Student: The target is the archaeal large ribosomal subunit protein eL30: MDVNRALRTVVLTGKAHIGIEQAKKAAKSGKAKMFVVAKNIKKEELETLKKLTKVPIYNYEGNNIQLGAACGKPFAISTLTIIEPGESNIMSLVS

The starting design is a 91-residue minibinder: MTRKEELAEIAEFYGFPYDPDEPDDPERLQRRLIRRARRSLRRQVEAMIREYRALVRNLRSEDDRERAEGYYLEIRAYLRTLDLLRRLGAQ

Backbone model:
């Protein structure tokens, strides 16, 4: 599976939010289907998210700049919240 | 967290080499790292602001509003990091 293509497809055809605060919100509301976190996410942020939810968290192999680029953005993304996978097969990463 | 540890985290984030055993002047290396980090992060903030502004101009759904909030919060976090880098560079 091409993870980068799947991430781009989520951004283009699904619903996704960026940032730890949006991830916490989605974890508490039950809207999140999956989280994607950059290799260099702060340990405190990752542990906080893990405590809030049982929703799967995928550890992306690249840093936050690479995850941003995978999503088609010219800025870093440390945490991506997937609300709807759209046409992507992204959910197969955590099943 | 020490100044050295903060710079190491920043170097990892931006992919700049930081070797404490480097024979070059460590303070000179730190100043170069700080200048590069500030330039790169400023460009990223500017790009994120452009995305935020474009989204806000065309809000159509609750999802658009939540996405805009996400951009806003990330912009604020980047600005806090820029301020930290400015202060570290002034020492």
């Amino acid at each position: 599976m091409d993870v980068n293509r799947a991430l781009r497809t989520v951004v283009l055809t699904g619903k996704a939010h960026i940032g730890i605060e949006q991830a916490k919100k989605a974890a508490k509301s039950g809207k999140a289907k999956m989280f994607v976190v950059a290799k260099n996410i702060k340990k405190e942020e990752l542990e906080t998210l893990k405590k809030l939810t049982k929703v799967p968290i995928y550890n992306y192999e690249g840093n936050n700049i690479q995850l941003g680029a995978a999503c088609g953005k010219p800025f870093a993304i440390s945490t991506l919240t997937i609300i709807e996978p759209g046409e992507s097969n992204i959910m197969s990463l955590v099943s | 967290m020490t100044r050295k540890e903060e710079l190491a985290e920043i170097a990892e984030f931006y992919g700049f080499p930081y070797d404490p055993d480097e024979p070059d002047d460590p303070e000179r290396l730190q100043r170069r790292l700080i200048r590069r980090a500030r330039r790169s992060l400023r460009r990223q903030v500017e790009a994120m602001i452009r995305e935020y502004r474009a989204l806000v101009r065309n809000l159509r759904s609750e999802d658009d509003r939540e996405r805009a909030e996400g951009y806003y919060l990330e912009i604020r976090a980047y600005l806090r990091t820029l301020d930290l880098l400015r202060r570290l560079g002034a020492q």

How does it sit?

Tutor: All structures and binding changes here come from computation, with nothing measured at the bench. On binder helix 2, Gln44, Met48 and Glu51 surround target Phe75. Binder helix 3 runs along the target's stretch from Lys15 to Lys25, with its Tyr71 touching both target Ile18 and Phe75. On binder helix 1, Phe13 rests against target Asn64.

Student: What does R31E do to the binder?

Tutor: It gives a predicted gain and becomes the incumbent, the design to build on and beat. Neither arginine nor glutamate at this helix 2 position keeps in contact with the target, so contacts don't explain the gain.

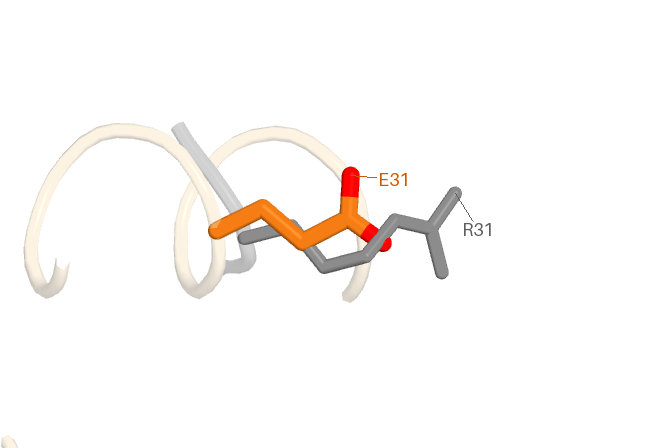
Binder substitution R31E, with the old side chain gray and the new one orange; target residues, blue in other close-ups, are too distant to appear. Dashes in these pictures mark polar contacts in a single prediction; a bond that most other predictions lack is treated as absent in the text.

Student: And F13E/L73A?

Tutor: That is a large predicted loss. Binder Phe13 made backbone hydrogen bonds to target Asn40 and Asn64, while Leu73 on helix 3 lay against target Glu21. The variant cannot be placed reliably, and this comparison alone cannot separate the substitutions.

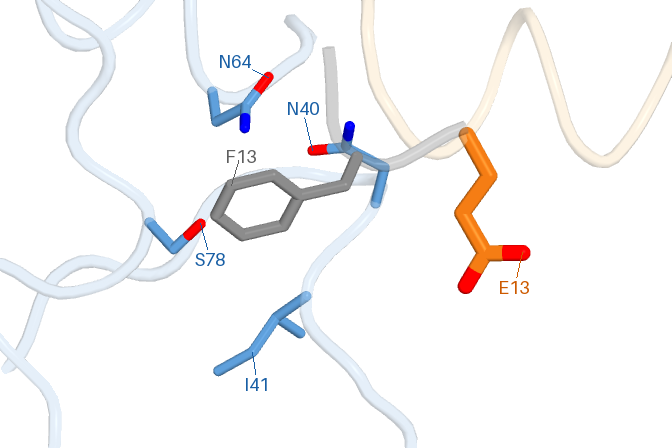
F13E overlaid on the incumbent's pose, with target Asn40, Ile41, Asn64 and Ser78.

Student: What about F13E/I49V?

Tutor: A predicted gain makes this the incumbent. Binder Glu13 keeps the backbone bond to target Asn64 and adds a salt bridge to target Lys42, a plausible source of the gain. Position 49 on helix 2 has no lasting target contact either way. Since Glu13 is accepted here, suspicion for the previous loss falls on L73A.

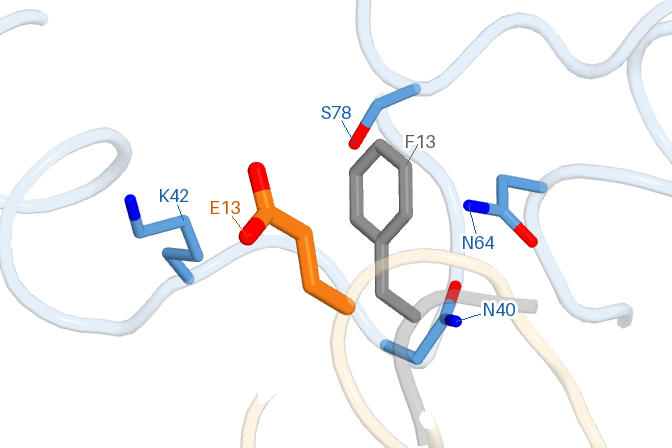
F13E beside target Asn40, Lys42, Asn64 and Ser78.

Student: How does E13L/E51A/E66H fare?

Tutor: It suffers a large predicted loss. The three binder glutamates formed salt bridges with target Lys42, Lys73 and Lys25, respectively. Removing a charge pair from each helix probably costs too much, though there is no trustworthy placement to inspect.

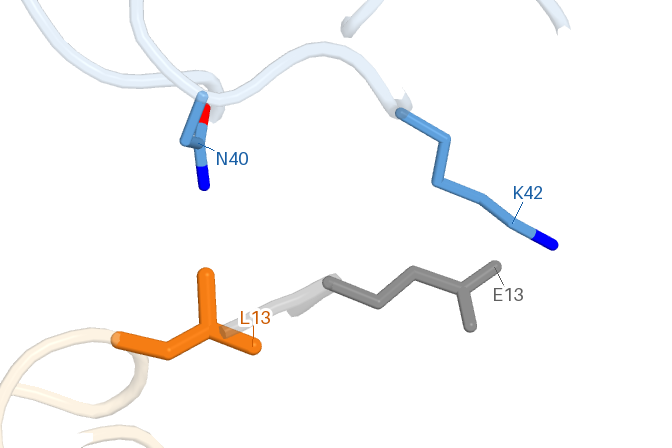
E13L overlaid on the incumbent's pose, with target Asn40 and Lys42.

Student: And E6R alone?

Tutor: The predicted loss is large. Neither residue at this helix 1 position holds a target contact, so there is no direct explanation. Added positive charge might be unwelcome near a lysine-rich site.

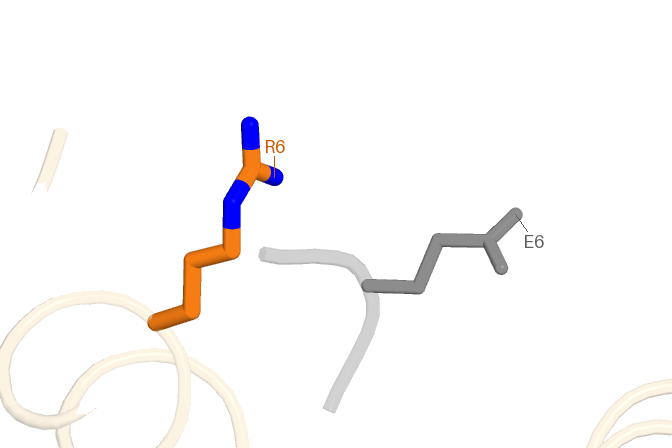
E6R with the earlier binder overlaid on the variant's pose, and no target residue near enough to draw.

Student: What happens with E13D/E62F/R67W?

Tutor: There is a large predicted loss. Binder Asp13 preserves the glutamate's contacts, and position 62 still only grazes target Lys31. Where binder Arg67 brushed target Ala16 and His17, Trp67 presses on both and on Ile18, and hydrogen-bonds to the Ala16 backbone. Meanwhile, binder Glu74 loses contact with target Gly19. The bulky ring may displace helix 3, but its effect isn't isolated.

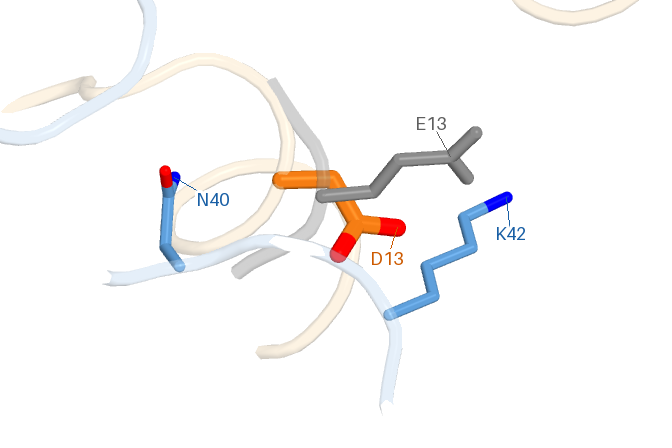
E13D beside target Asn40 and Lys42.

Student: How about G15A/P26D/A77E?

Tutor: This brings a predicted gain, and all three substitutions join the incumbent. Binder Gly15, in a loop, only skimmed target Asn40 and Asn63 through Ile65, whereas Ala15 settles against target Asn63. Its methyl group may add packing and steady the loop. Binder positions 26, in a loop, and 77, on helix 3, make no persistent target contact before or after, but could still contribute through negative charge.

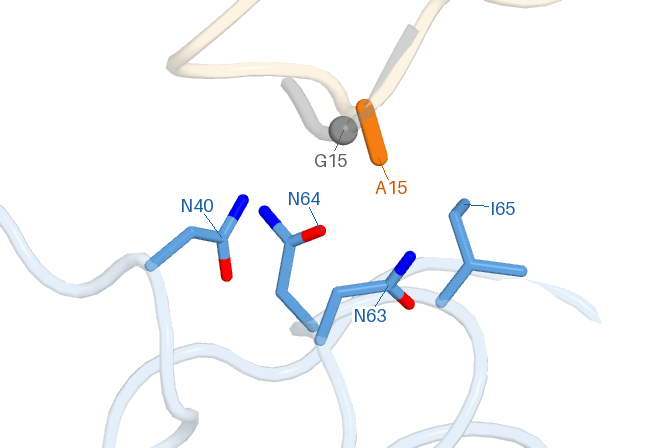
G15A among target Asn40, Asn63, Asn64 and Ile65.

Student: What does E51K do?

Tutor: It causes a large predicted loss. Binder Glu51 lay against target Phe75 and paired with target Lys73. A lysine there would face a like charge, which may be why the variant finds no dependable placement.

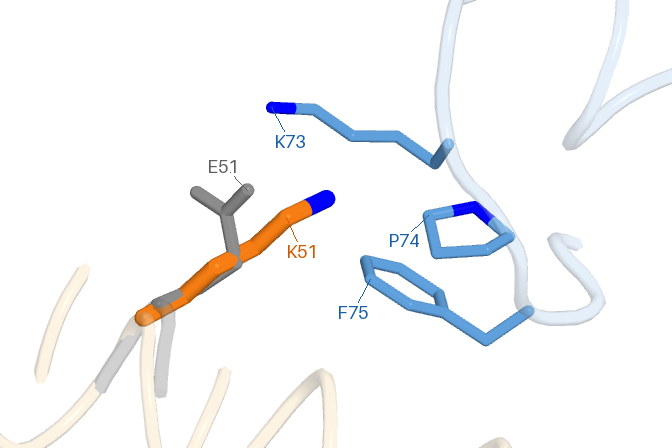
E51K overlaid on the incumbent's pose, with target Lys73, Pro74 and Phe75.

Student: And E13Y/E74K?

Tutor: Again a large loss is predicted, and the arrangement becomes uncertain. Tyrosine cannot replace binder Glu13's salt bridge to target Lys42, and lysine reverses the charge where Glu74, on helix 3, met target Ile18 and Gly19. Either could be responsible.

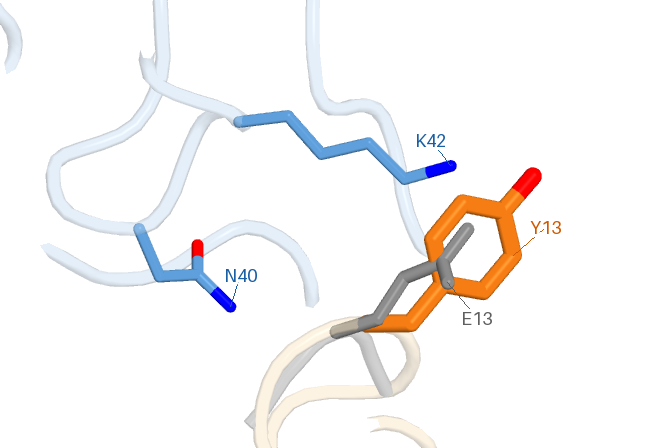
E13Y overlaid on the incumbent's pose, with target Asn40 and Lys42.

Student: Where does A15F/E69K land?

Tutor: It comes out as a predicted loss. Binder Phe15 touches target Asn63, as alanine did. On helix 3, Lys69 stays against target Gln22 but gives up the glutamate's salt bridge to target Lys25, making the charge reversal the likelier cause.

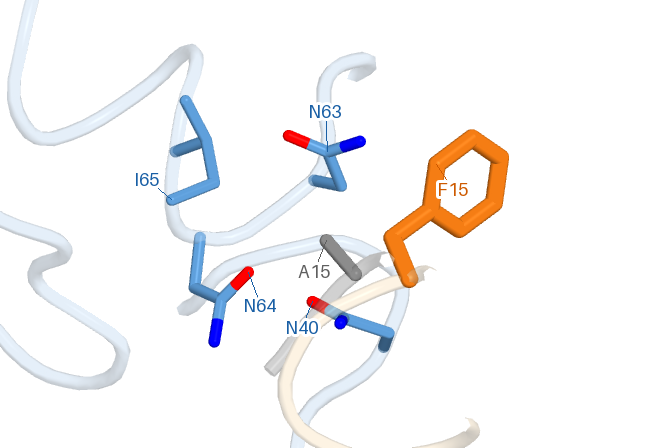
A15F among target Asn40, Asn63, Asn64 and Ile65.

Student: What about E12K/Q44T?

Tutor: The pair produces a large predicted loss. Position 12 on helix 1 retains its backbone hydrogen bond to target Asn40. Binder Thr44 still meets target Phe75 but lacks glutamine's hydrogen bond to the backbone of target Ala76, probably because it is shorter. The new positive charge at 12 may also hurt.

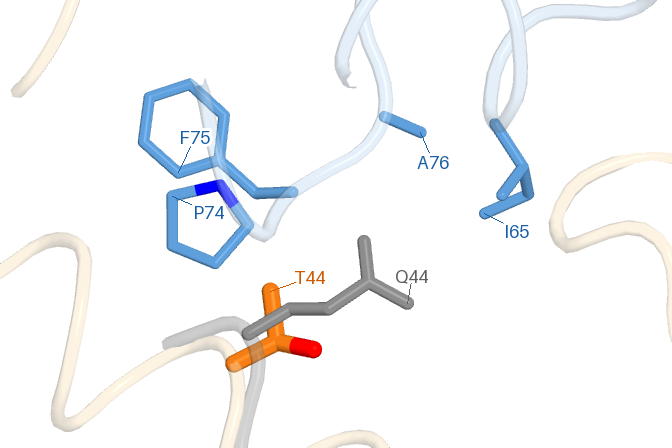
Q44T beside target Ile65, Pro74, Phe75 and Ala76.

Student: And E12R/D63G?

Tutor: Another large predicted loss, with no reliable fit to the target. Binder Glu12 bonded to target Asn40 through its backbone, while binder Asp63 touched target Lys15 and hydrogen-bonded to target His17. Glycine removes that side chain and may loosen helix 3, although Arg12 could share the blame.

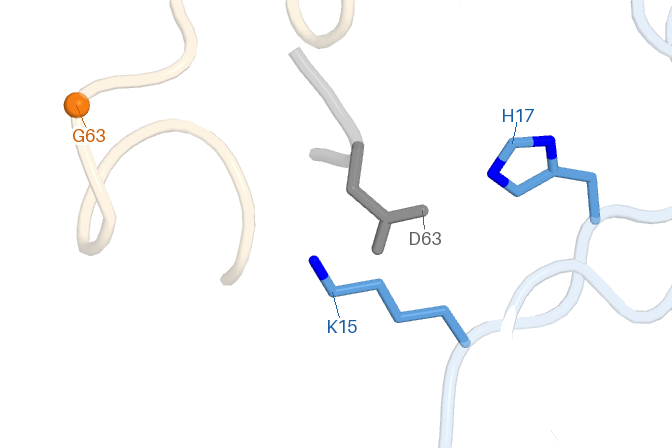
D63G overlaid on the incumbent's pose, with target Lys15 and His17.

Student: How does Q44F compare?

Tutor: It shows a predicted loss. Binder Phe44 spreads across target Ile65, Pro74 and Phe75, but its ring cannot make glutamine's hydrogen bond to target Ala76. Threonine lost that bond too, suggesting it is worth more here than broader packing.

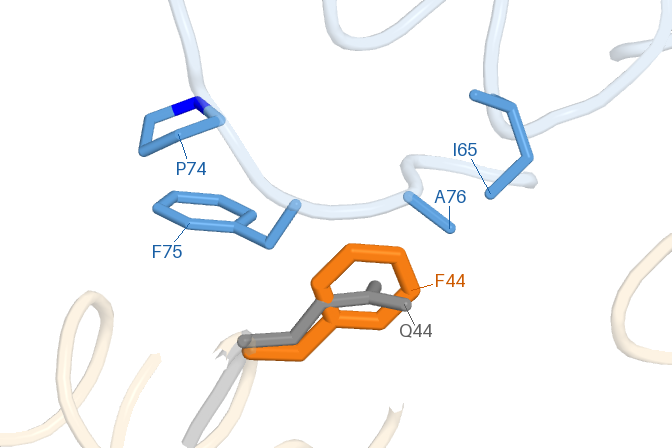
Q44F beside target Ile65, Pro74, Phe75 and Ala76.

Student: What comes of E13V/Y14S/E69D?

Tutor: A loss is predicted. Binder Val13 drops the salt bridge to target Lys42 and merely grazes target Asn64. Binder Tyr14 brushed target Asn64 and Ile65, and serine brushes only the latter. Binder Asp69 keeps its charge but no longer bridges to target Lys25, so reach seems to matter. New packing between binder Ala15 and target Ile65 does not compensate.

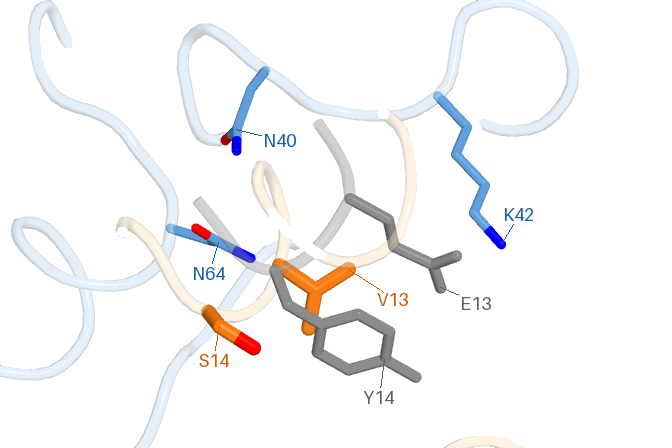
E13V/Y14S beside target Asn40, Lys42 and Asn64.

Student: And E66N?

Tutor: Predicted binding is about level, so the incumbent stays. On helix 3, Asn66 retains the contact with target His17 and the backbone bond to target Gln22, though a second bond to Gln22 goes. A hydrogen bond replaces the salt bridge to target Lys25, and binder Arg67 now leans on target His17. These exchanges may balance out.

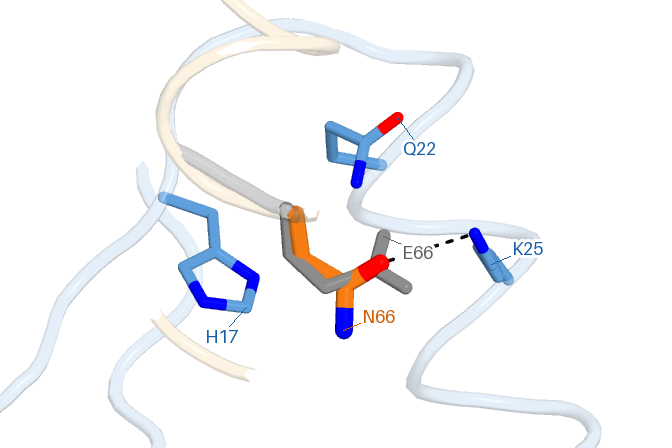
E66N beside target His17, Gln22 and Lys25.

Student: What does E12F do?

Tutor: It leaves predicted binding essentially unchanged and is not kept. Binder Phe12 maintains the backbone bond to target Asn40, which needs no particular side chain, and adds packing on that residue without evident benefit.

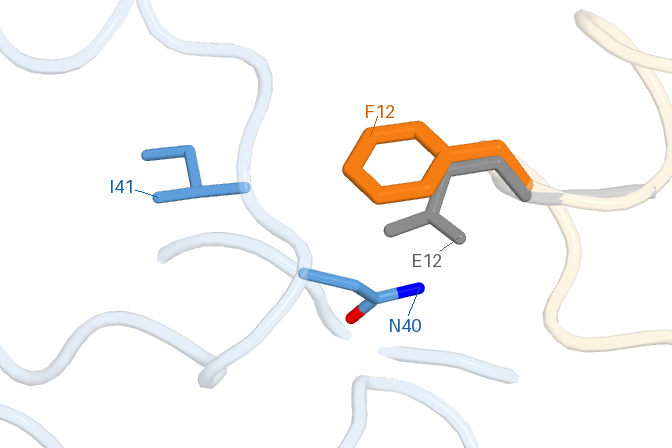
E12F beside target Asn40 and Ile41.

Student: Which design is best overall?

Tutor: The incumbent carrying F13E/G15A/P26D/R31E/I49V/A77E has a confidently modelled interface and a large predicted gain over the start: MTRKEELAEIAEEYAFPYDPDEPDDDERLQERLIRRARRSLRRQVEAMVREYRALVRNLRSEDDRERAEGYYLEIREYLRTLDLLRRLGAQ

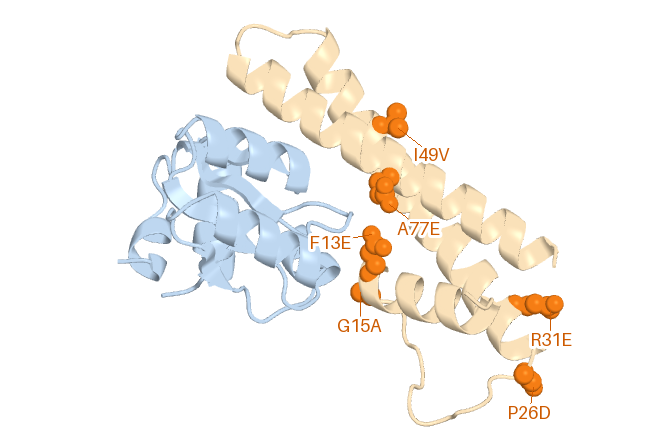
The whole final complex, with the target pale blue, the binder pale orange and side chains that differ from the start as orange spheres.

Student: So what does this target want from a binder?

Tutor: The predictions favor glutamates at binder positions 13, 51 and 69, reaching target Lys42, Lys73 and Lys25, though only position 51 is tested alone. They also favor glutamine at 44 for its bond to the target backbone. The best design keeps binder Met48 and Tyr71 against target Phe75, neither of them varied. Combined substitutions tentatively support binder Ala15, Asp63, Leu73 and Glu74, while position 66 accepts asparagine and position 12 phenylalanine.

The predictions disfavor shortening side chains that reach polar partners, or trading a hydrogen bond for bulk. Above all, they argue against turning acidic residues into lysine or arginine: every variant containing such a reversal is a predicted loss, even one away from the interface.